# Interface substitutions in a minibinder against a Pseudomonas polyketide cyclase

The target is a polyketide cyclase from Pseudomonas, possibly a single domain of it. The site consists mainly of its N-terminal strand and a helix near its C-terminus.

Target sequence: MASVKYTAIIDADPQTIWHVLRQFDSIAEWHTGVAHCTVESGKSADTGGSIRKLTLAEGGFVRQRLLSIDNDLMEFSYGHEESELCITDFLASIKVRPEGDGSRSTVTWQAHFDMTNQDTTYHSIVSAFIIKGQQSLASKLMASMTITA

Starting binder, 92 residues: FEYEKEITLKNGTEMKRHYNPDKGVFTVTVRKAGDPNISILEIEDDDDDDDDDDQEEEILEMIKDIEKSLISLFSDSDDDVIISEKTIKPKQ

Predicted starting complex, target first:
């Protein structure tokens, strides 16, 4: 069982960040590692059991299932429905918490998984996806906040 | 073994990397120049096999892969040259 956890502070209030994250089908609009995202059902994107298919910017795809979402705690979890990587039992979560007076937030993105081979590159691959995601989210939110001049 | 290394990239980003053999946790703290915020990456691999003689080599390969990825993620453009590198806590 491998575990990857990335914690960073984003200079936005928790609800601003959560509004973006809770839109399960919109990850391609903020995550620069995702070229395209579609939801594979007629169900709402924020309903448990929804599956999103991500087309990755560097090639390949993954299908992820929303497992749980809690708008009061501002956290959701998801797993892999299908992946081209040699990993199994993938479970990830994102949570948002206020930092200090609540004008900033701590965002924690973590994943647990097993590897079907002994290739050690999967720690790096999962870490890179998560870190790139949090970097691009922070940049997108900062750009939104500075537009009104 | 225990591993601790601190590097600074050309853009001023500082990375402190530490491996705790007792917990099997690899930790990287990252601070960008001019940014008071610190981010933390924690990687645990509890695929523990105490009778595996190659465990140290696999851990070192994991650290190498993560380091390469982190330098790419936190570097500006083609100026990702490491300005300084310091090993703080060598193997005991």

The binder's fourth strand pairs with target Ser3, Lys5 and Thr7 through backbone hydrogen bonds, while its helix lies against the target helix. All structures and outcomes here come from computational prediction and assessment of the interface, not from measurement.

Each mutant is made from and compared with the reference, the best design so far. Residues belong to the binder unless marked as the target's.

## Mutant 1

Val30Ile/Lys32Glu/Ile40Thr/Asp46Glu comes out about level with the starting design, which remains the reference. Strand position 40 and loop position 46 keep their bonds to target Thr7 and Met1, plausibly because these use only backbone atoms. Ile30 grazes target Tyr6, and Glu32 makes no lasting contact.

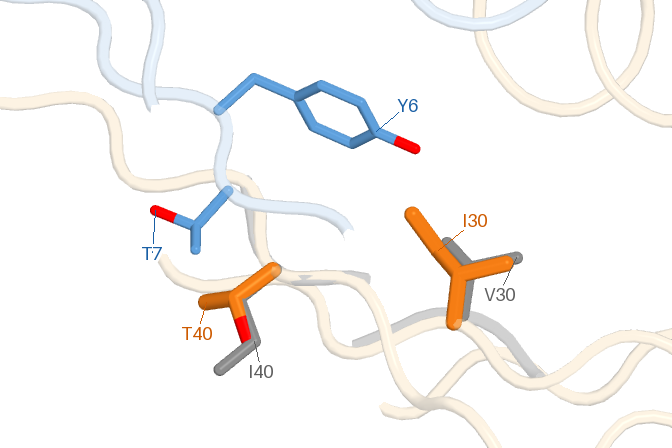
Ile40Thr/Val30Ile beside target Tyr6 and Thr7, with old side chains gray, new ones orange and target residues blue. Here and below, any dashes link polar atoms that lie close in one sampled model; the text goes by what most predictions agree on, which may be fewer bonds.

## Mutant 2

Leu41Pro/Glu42Phe/Glu44Tyr/Glu58Leu falls far behind in the prediction and cannot be placed reliably on the target. In the reference, Leu41 reaches from the pairing strand to target Tyr6, Ser127 and Ile131. Proline lacks a backbone NH and may distort this strand, although its effect is not isolated.

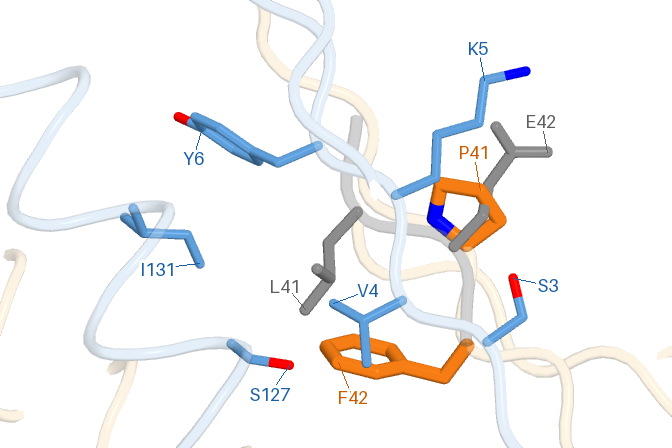
Leu41Pro/Glu42Phe laid onto the reference pose, near target Lys5, Tyr6 and Ile131.

## Mutant 3

With Thr8Leu/Arg17Glu/His18Lys/Ser39Lys, the prediction is essentially unchanged and the reference stays. The first three positions lie outside the interface. Lys39 still rests against target Tyr6 and Ala8 but lacks serine's hydrogen bond to the tyrosine, and Asp45 loses its bond to target His123. Neither bond appears essential.

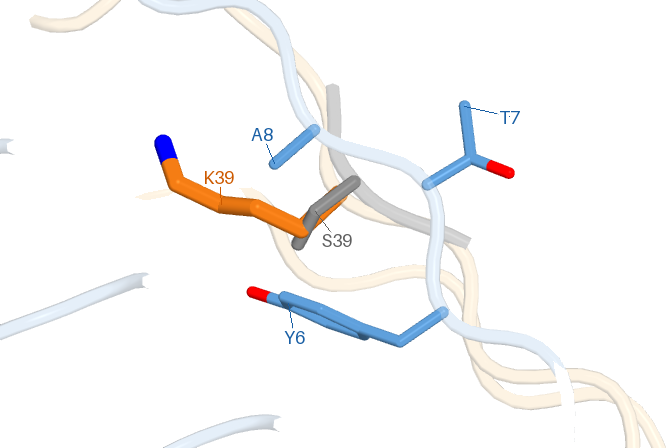
Ser39Lys beside target Tyr6, Thr7 and Ala8.

## Mutant 4

Glu14Val/Val30Ile/Ile40Thr/Asp65Glu comes out ahead in the prediction and becomes the reference. Helix position 65 trades a hydrogen bond to target Thr120 for a light touch on target Ser124, and Glu42 gains packing against target Lys5. Val30Ile/Ile40Thr brought no gain in mutant 1, which points tentatively to Glu65 or the noncontacting Val14. The contacts offer no clear explanation.

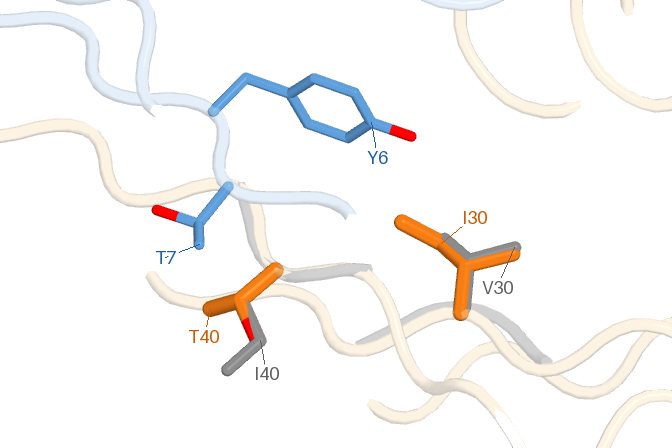
Ile40Thr/Val30Ile with target Tyr6 and Thr7.

## Mutant 5

Leu41Met/Glu42Leu/Glu44Met/Leu73Gln ends up behind the new reference. Both methionines add packing along the target strand, but Leu42 cannot form glutamate's salt bridge to target Lys5. On the helix, Gln73 loses leucine's contact with target Lys132 and its backbone hydrogen bond to target Gln135. These losses may outweigh the gains.

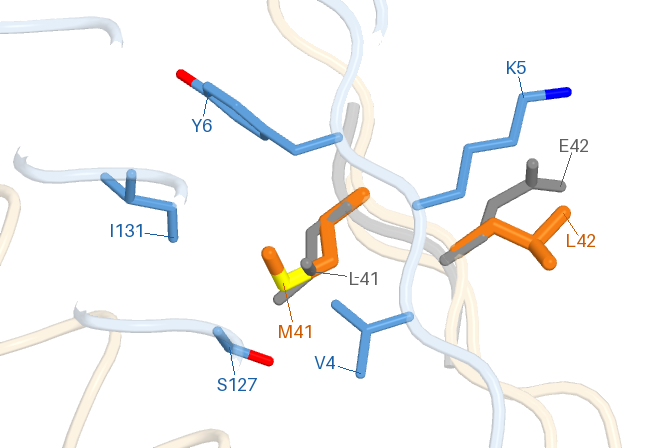
Leu41Met/Glu42Leu among target Val4, Lys5, Tyr6 and Ile131.

## Mutant 6

The prediction puts Ser39Ala/Leu41Ile/Glu42Lys/Leu73His far behind, with no dependable bound arrangement. Lys42 would bring a positive charge toward target Lys5, and both leucines that cover target Ile131 are replaced. Either change could contribute.

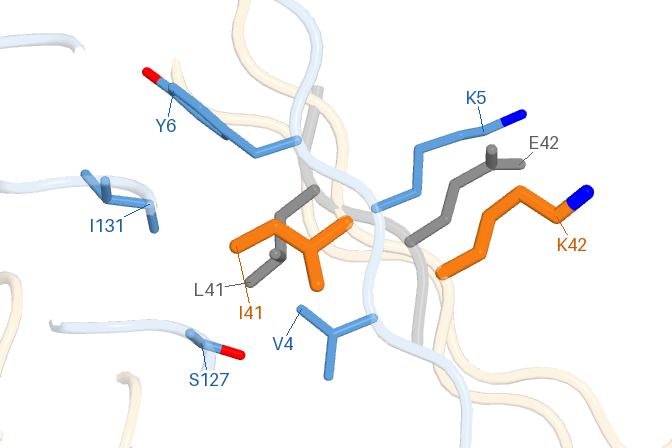
Leu41Ile/Glu42Lys laid onto the reference pose, near target Lys5, Tyr6 and Ile131.

## Mutant 7

Asn37Asp/Glu44Thr/Asp49Lys/Glu58Leu moves ahead in the prediction, and all four substitutions join the reference. In a loop, Asp37 turns a hydrogen bond with target Arg104 into a salt bridge, despite the nearby negative charge of target Asp11. On the helix, Leu58 packs against target Gln118 and Thr120, where glutamate only brushed the threonine.

Both are plausible contributors, as are new contacts from Asp47, Glu61 and Glu65 to target Met1, Thr120 and Thr121, respectively. Thr44 preserves the strand pairing, and Lys49 makes no persistent contact.

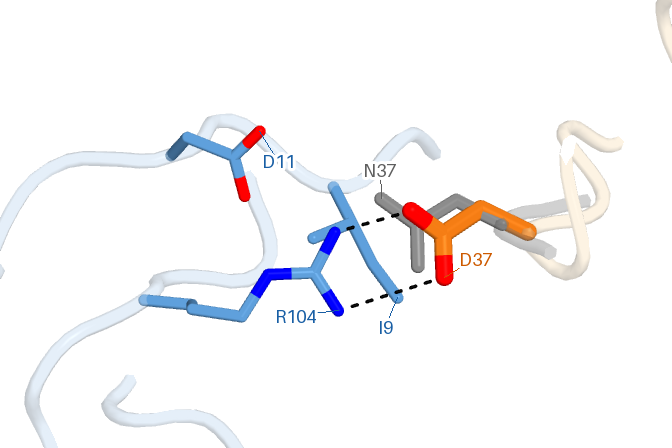
Asn37Asp with target Ile9, Asp11 and Arg104.

## Mutant 8

Leu41Phe/Ile43Val/Asp46Glu/Glu65Asp trails the reference by a wide margin. Phe41 keeps leucine's partners, and Val43 adds target Val4. However, Leu58 loses its packing and Asp47 its bond to target Met1, suggesting that the new side chains are accommodated at a cost elsewhere.

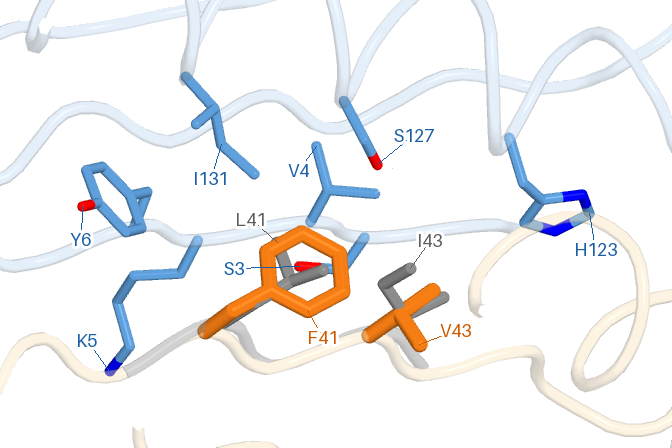
Leu41Phe/Ile43Val among target Val4, Tyr6, His123 and Ile131.

## Mutant 9

Thr40Asp/Leu41Tyr/Glu65Gly/Leu73Phe comes out far behind, and its placement is uncertain. Aromatic rings replacing both leucines may crowd target Ile131, while aspartate generally suits strands poorly and glycine destabilizes helices.

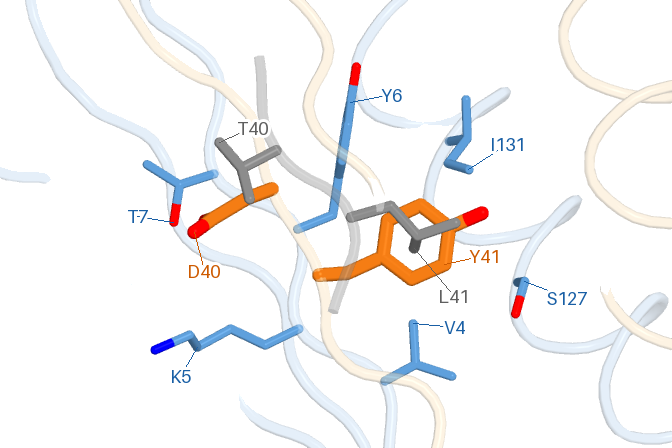
Leu41Tyr/Thr40Asp with target Tyr6, Thr7 and Ile131.

## Mutant 10

Leu41Tyr/Glu65Tyr/Leu70His/Leu73Met also lands far behind, without a trustworthy pose. Leucines 41, 73 and, marginally, 70 meet target Ile131 in the reference, so replacing them together probably disrupts the fit around this hydrophobic residue.

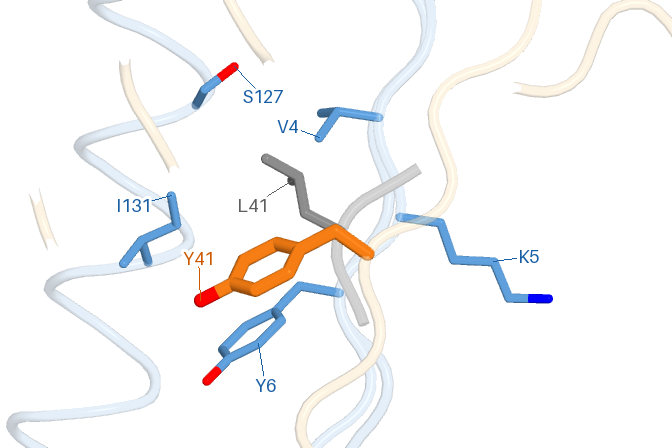
Leu41Tyr with target Tyr6, Ser127 and Ile131.

## Mutant 11

For Leu41Asn/Asp46Pro/Leu58Pro/Glu61Asp, the prediction drops far behind and yields no convincing complex. Asparagine puts a polar group at a largely hydrophobic contact, and Pro58 may disturb the helix where it meets target Gln118 and Thr120.

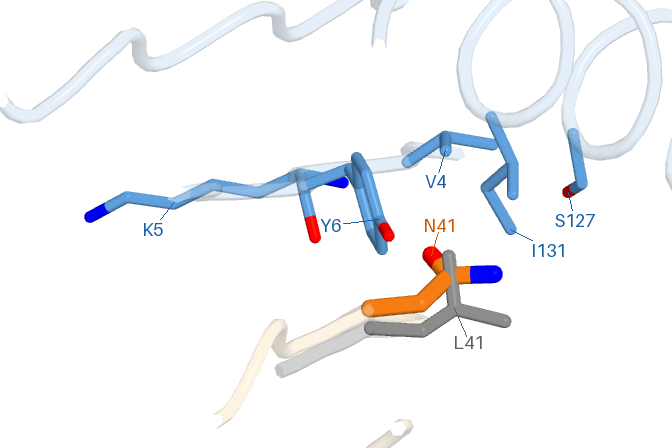
Leu41Asn with target Tyr6, Ser127 and Ile131.

## Mutant 12

Leu41Gln/Glu42Asp/Leu58Gln/Leu73Tyr finishes far behind, with its position on the target unresolved. Three packing leucines become polar or bulkier, a likely cause. Asp42 keeps the negative charge but may reach target Lys5 less easily.

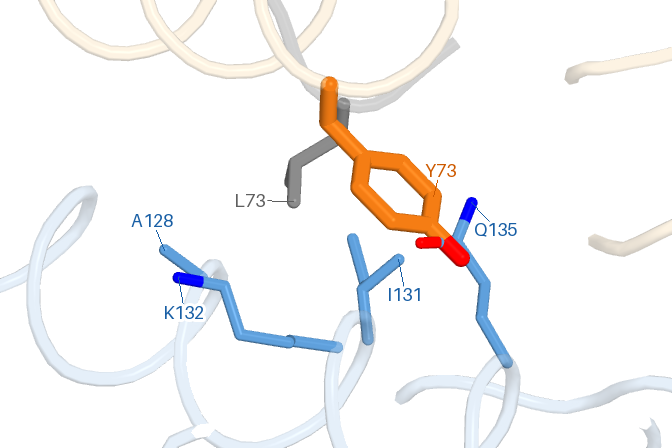
Leu73Tyr laid onto the reference pose, near target Ala128, Ile131, Lys132 and Gln135.

## Mutant 13

Ile43Val/Asp46Glu/Ser69Gly/Leu73Lys comes out behind in the prediction. Lys73 retains leucine's contacts but places a positive charge beside target Lys132. Because Val43 and Glu46 gain contacts, this repulsion or a helix loosened by Gly69 seems the likelier cause.

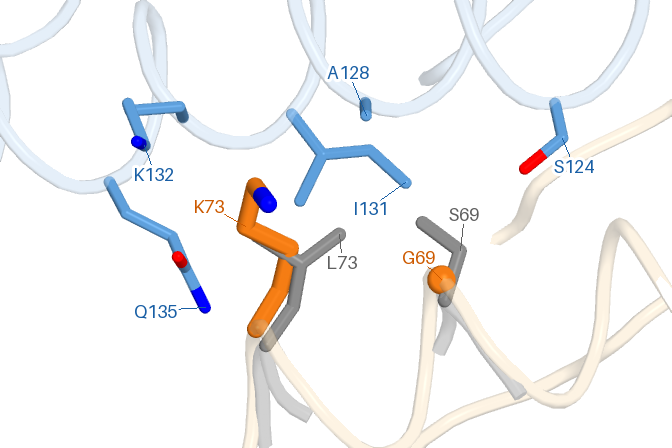
Leu73Lys/Ser69Gly beside target Ser124, Ala128 and Lys132.

## Mutant 14

Ser39Asn/Thr40Ser/Ile66Ala/Phe74Glu falls a long way behind. The strand substitutions preserve their hydrogen bonds, which implicates the helix. There, the small Ala66 gives up isoleucine's packing against target His123 and Ser124, and the charged Glu74 leaves the hydrophobic target Ile131.

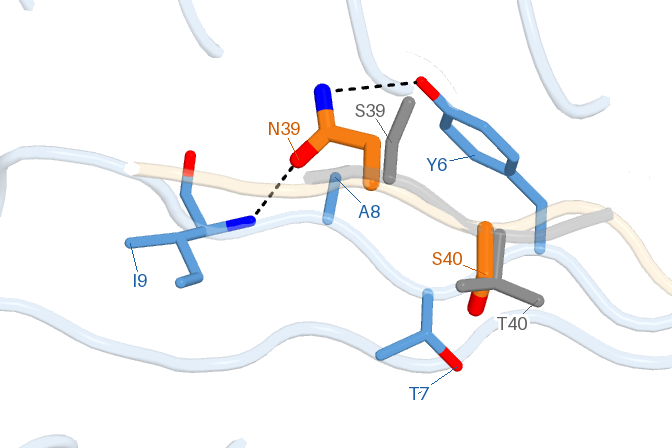
Ser39Asn/Thr40Ser along target Tyr6, Thr7, Ala8 and Ile9.

## Mutant 15

The prediction leaves Leu41Ile/Glu42Trp/Glu61Phe/Ile66Gln far behind, and the binder shifts on the target. Ile41 no longer reaches target Ser127, Trp42 forfeits the salt bridge to target Lys5, and Phe61 and Gln66 only skim the surface. Both strand and helix appear to fit less closely.

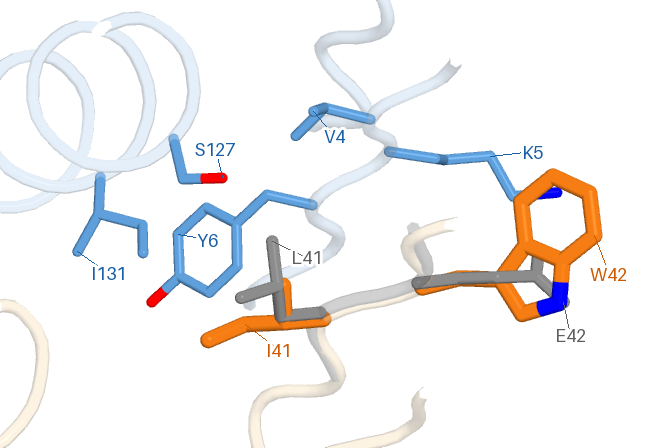
Leu41Ile/Glu42Trp with target Lys5, Tyr6, Ser127 and Ile131.

## Mutant 16

Asp47Ile/Leu58Thr/Glu65Thr/Leu73Gln ranks behind the reference. Thr65 still meets target Thr121, but Ile47 loses the bond to target Met1, Thr58 keeps little of leucine's packing, and Gln73 again lets go of target Lys132 and Gln135. The losses probably accumulate.

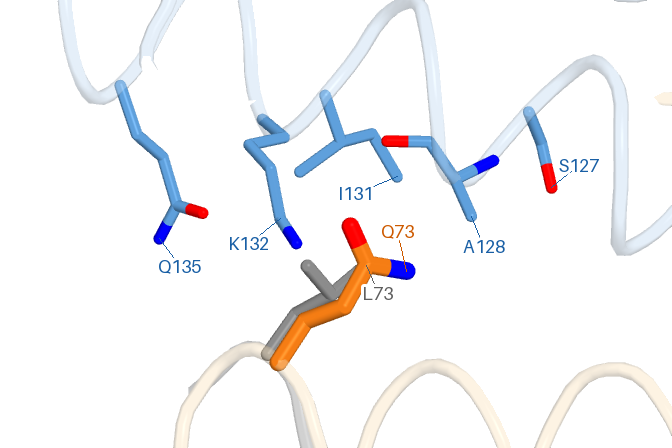
Leu73Gln beside target Ala128, Ile131, Lys132 and Gln135.

## Mutant 17

Ser39Ile/Glu42Arg/Ser69Ile/Phe74Gln comes out far behind in the prediction. Arg42 pairs with the backbone of target Ser3 instead of target Lys5, a change of strand register that charge repulsion may encourage. Gln74 exchanges packing on target Ile131 for a hydrogen bond to target Gln135.

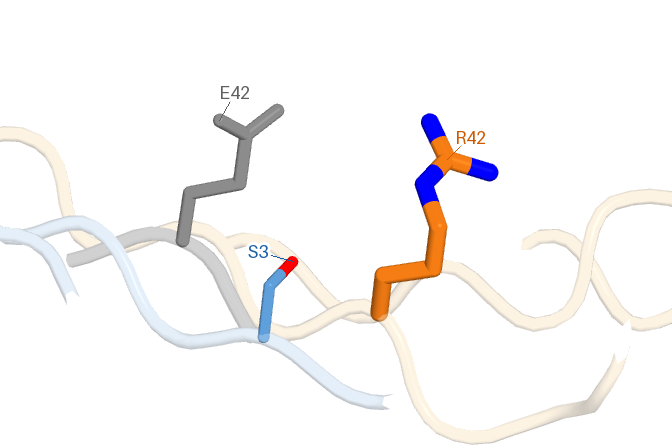
Glu42Arg near target Ser3, with the reference binder laid onto the new pose.

## Mutant 18

Thr40Ile/Thr44Ile/Asp47Asn/Glu65Asp roughly ties with the reference, which is kept. Isoleucine, β-branched like threonine, maintains the strand pairing at both positions. Asn47 loses the bond to target Met1 while Asp65 gains one to target Thr120, so these changes may be minor or may cancel.

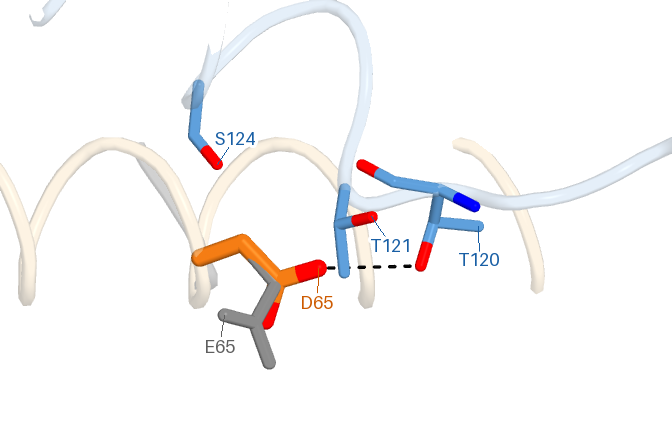
Glu65Asp with target Thr120, Thr121 and Ser124.

## The best design

Mutant 7 is the best overall and comes out far ahead of the start, with a confidently predicted interface. It carries Glu14Val/Val30Ile/Asn37Asp/Ile40Thr/Glu44Thr/Asp49Lys/Glu58Leu/Asp65Glu.

Final sequence: FEYEKEITLKNGTVMKRHYNPDKGVFTVTIRKAGDPDISTLEITDDDDKDDDDDQEELILEMIKEIEKSLISLFSDSDDDVIISEKTIKPKQ

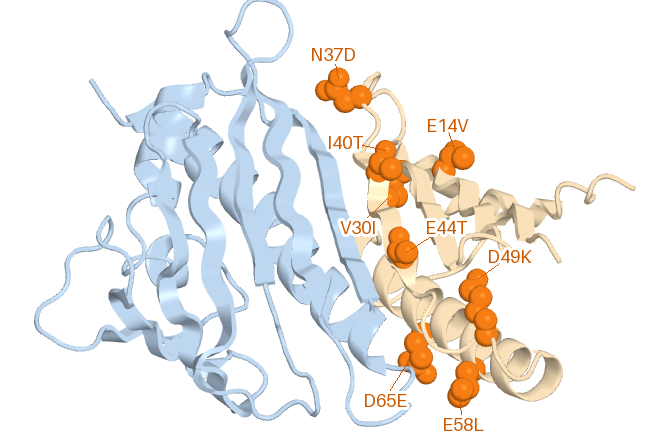
The final complex, with the target pale blue, the binder pale orange and side chains that differ from the start as orange spheres.

## What this target wants

Since substitutions came in groups, preferences at single positions are inferences. The predictions favor a strand paired with target Ser3, Lys5 and Thr7, with Leu41 bridging target Tyr6 and Ile131. Positions 40 and 44 bond through the backbone and accept threonine or isoleucine. Acidic side chains suit two of the target's positive charges, with Glu42 facing target Lys5 and Asp37 facing target Arg104.

Along the binder helix, the predictions favor sizeable hydrophobic residues: Leu58 against target Gln118 and Thr120, Ile66 against target His123 and Ser124, and Leu73 and Phe74 around target Ile131. They disfavor small or polar replacements there, positive charge at 42 or 73, and proline or glycine within the contacting strand or helix where tried. Hydrophobicity alone appears insufficient, since every mutant replacing Leu41 or Leu73 comes out behind in the prediction.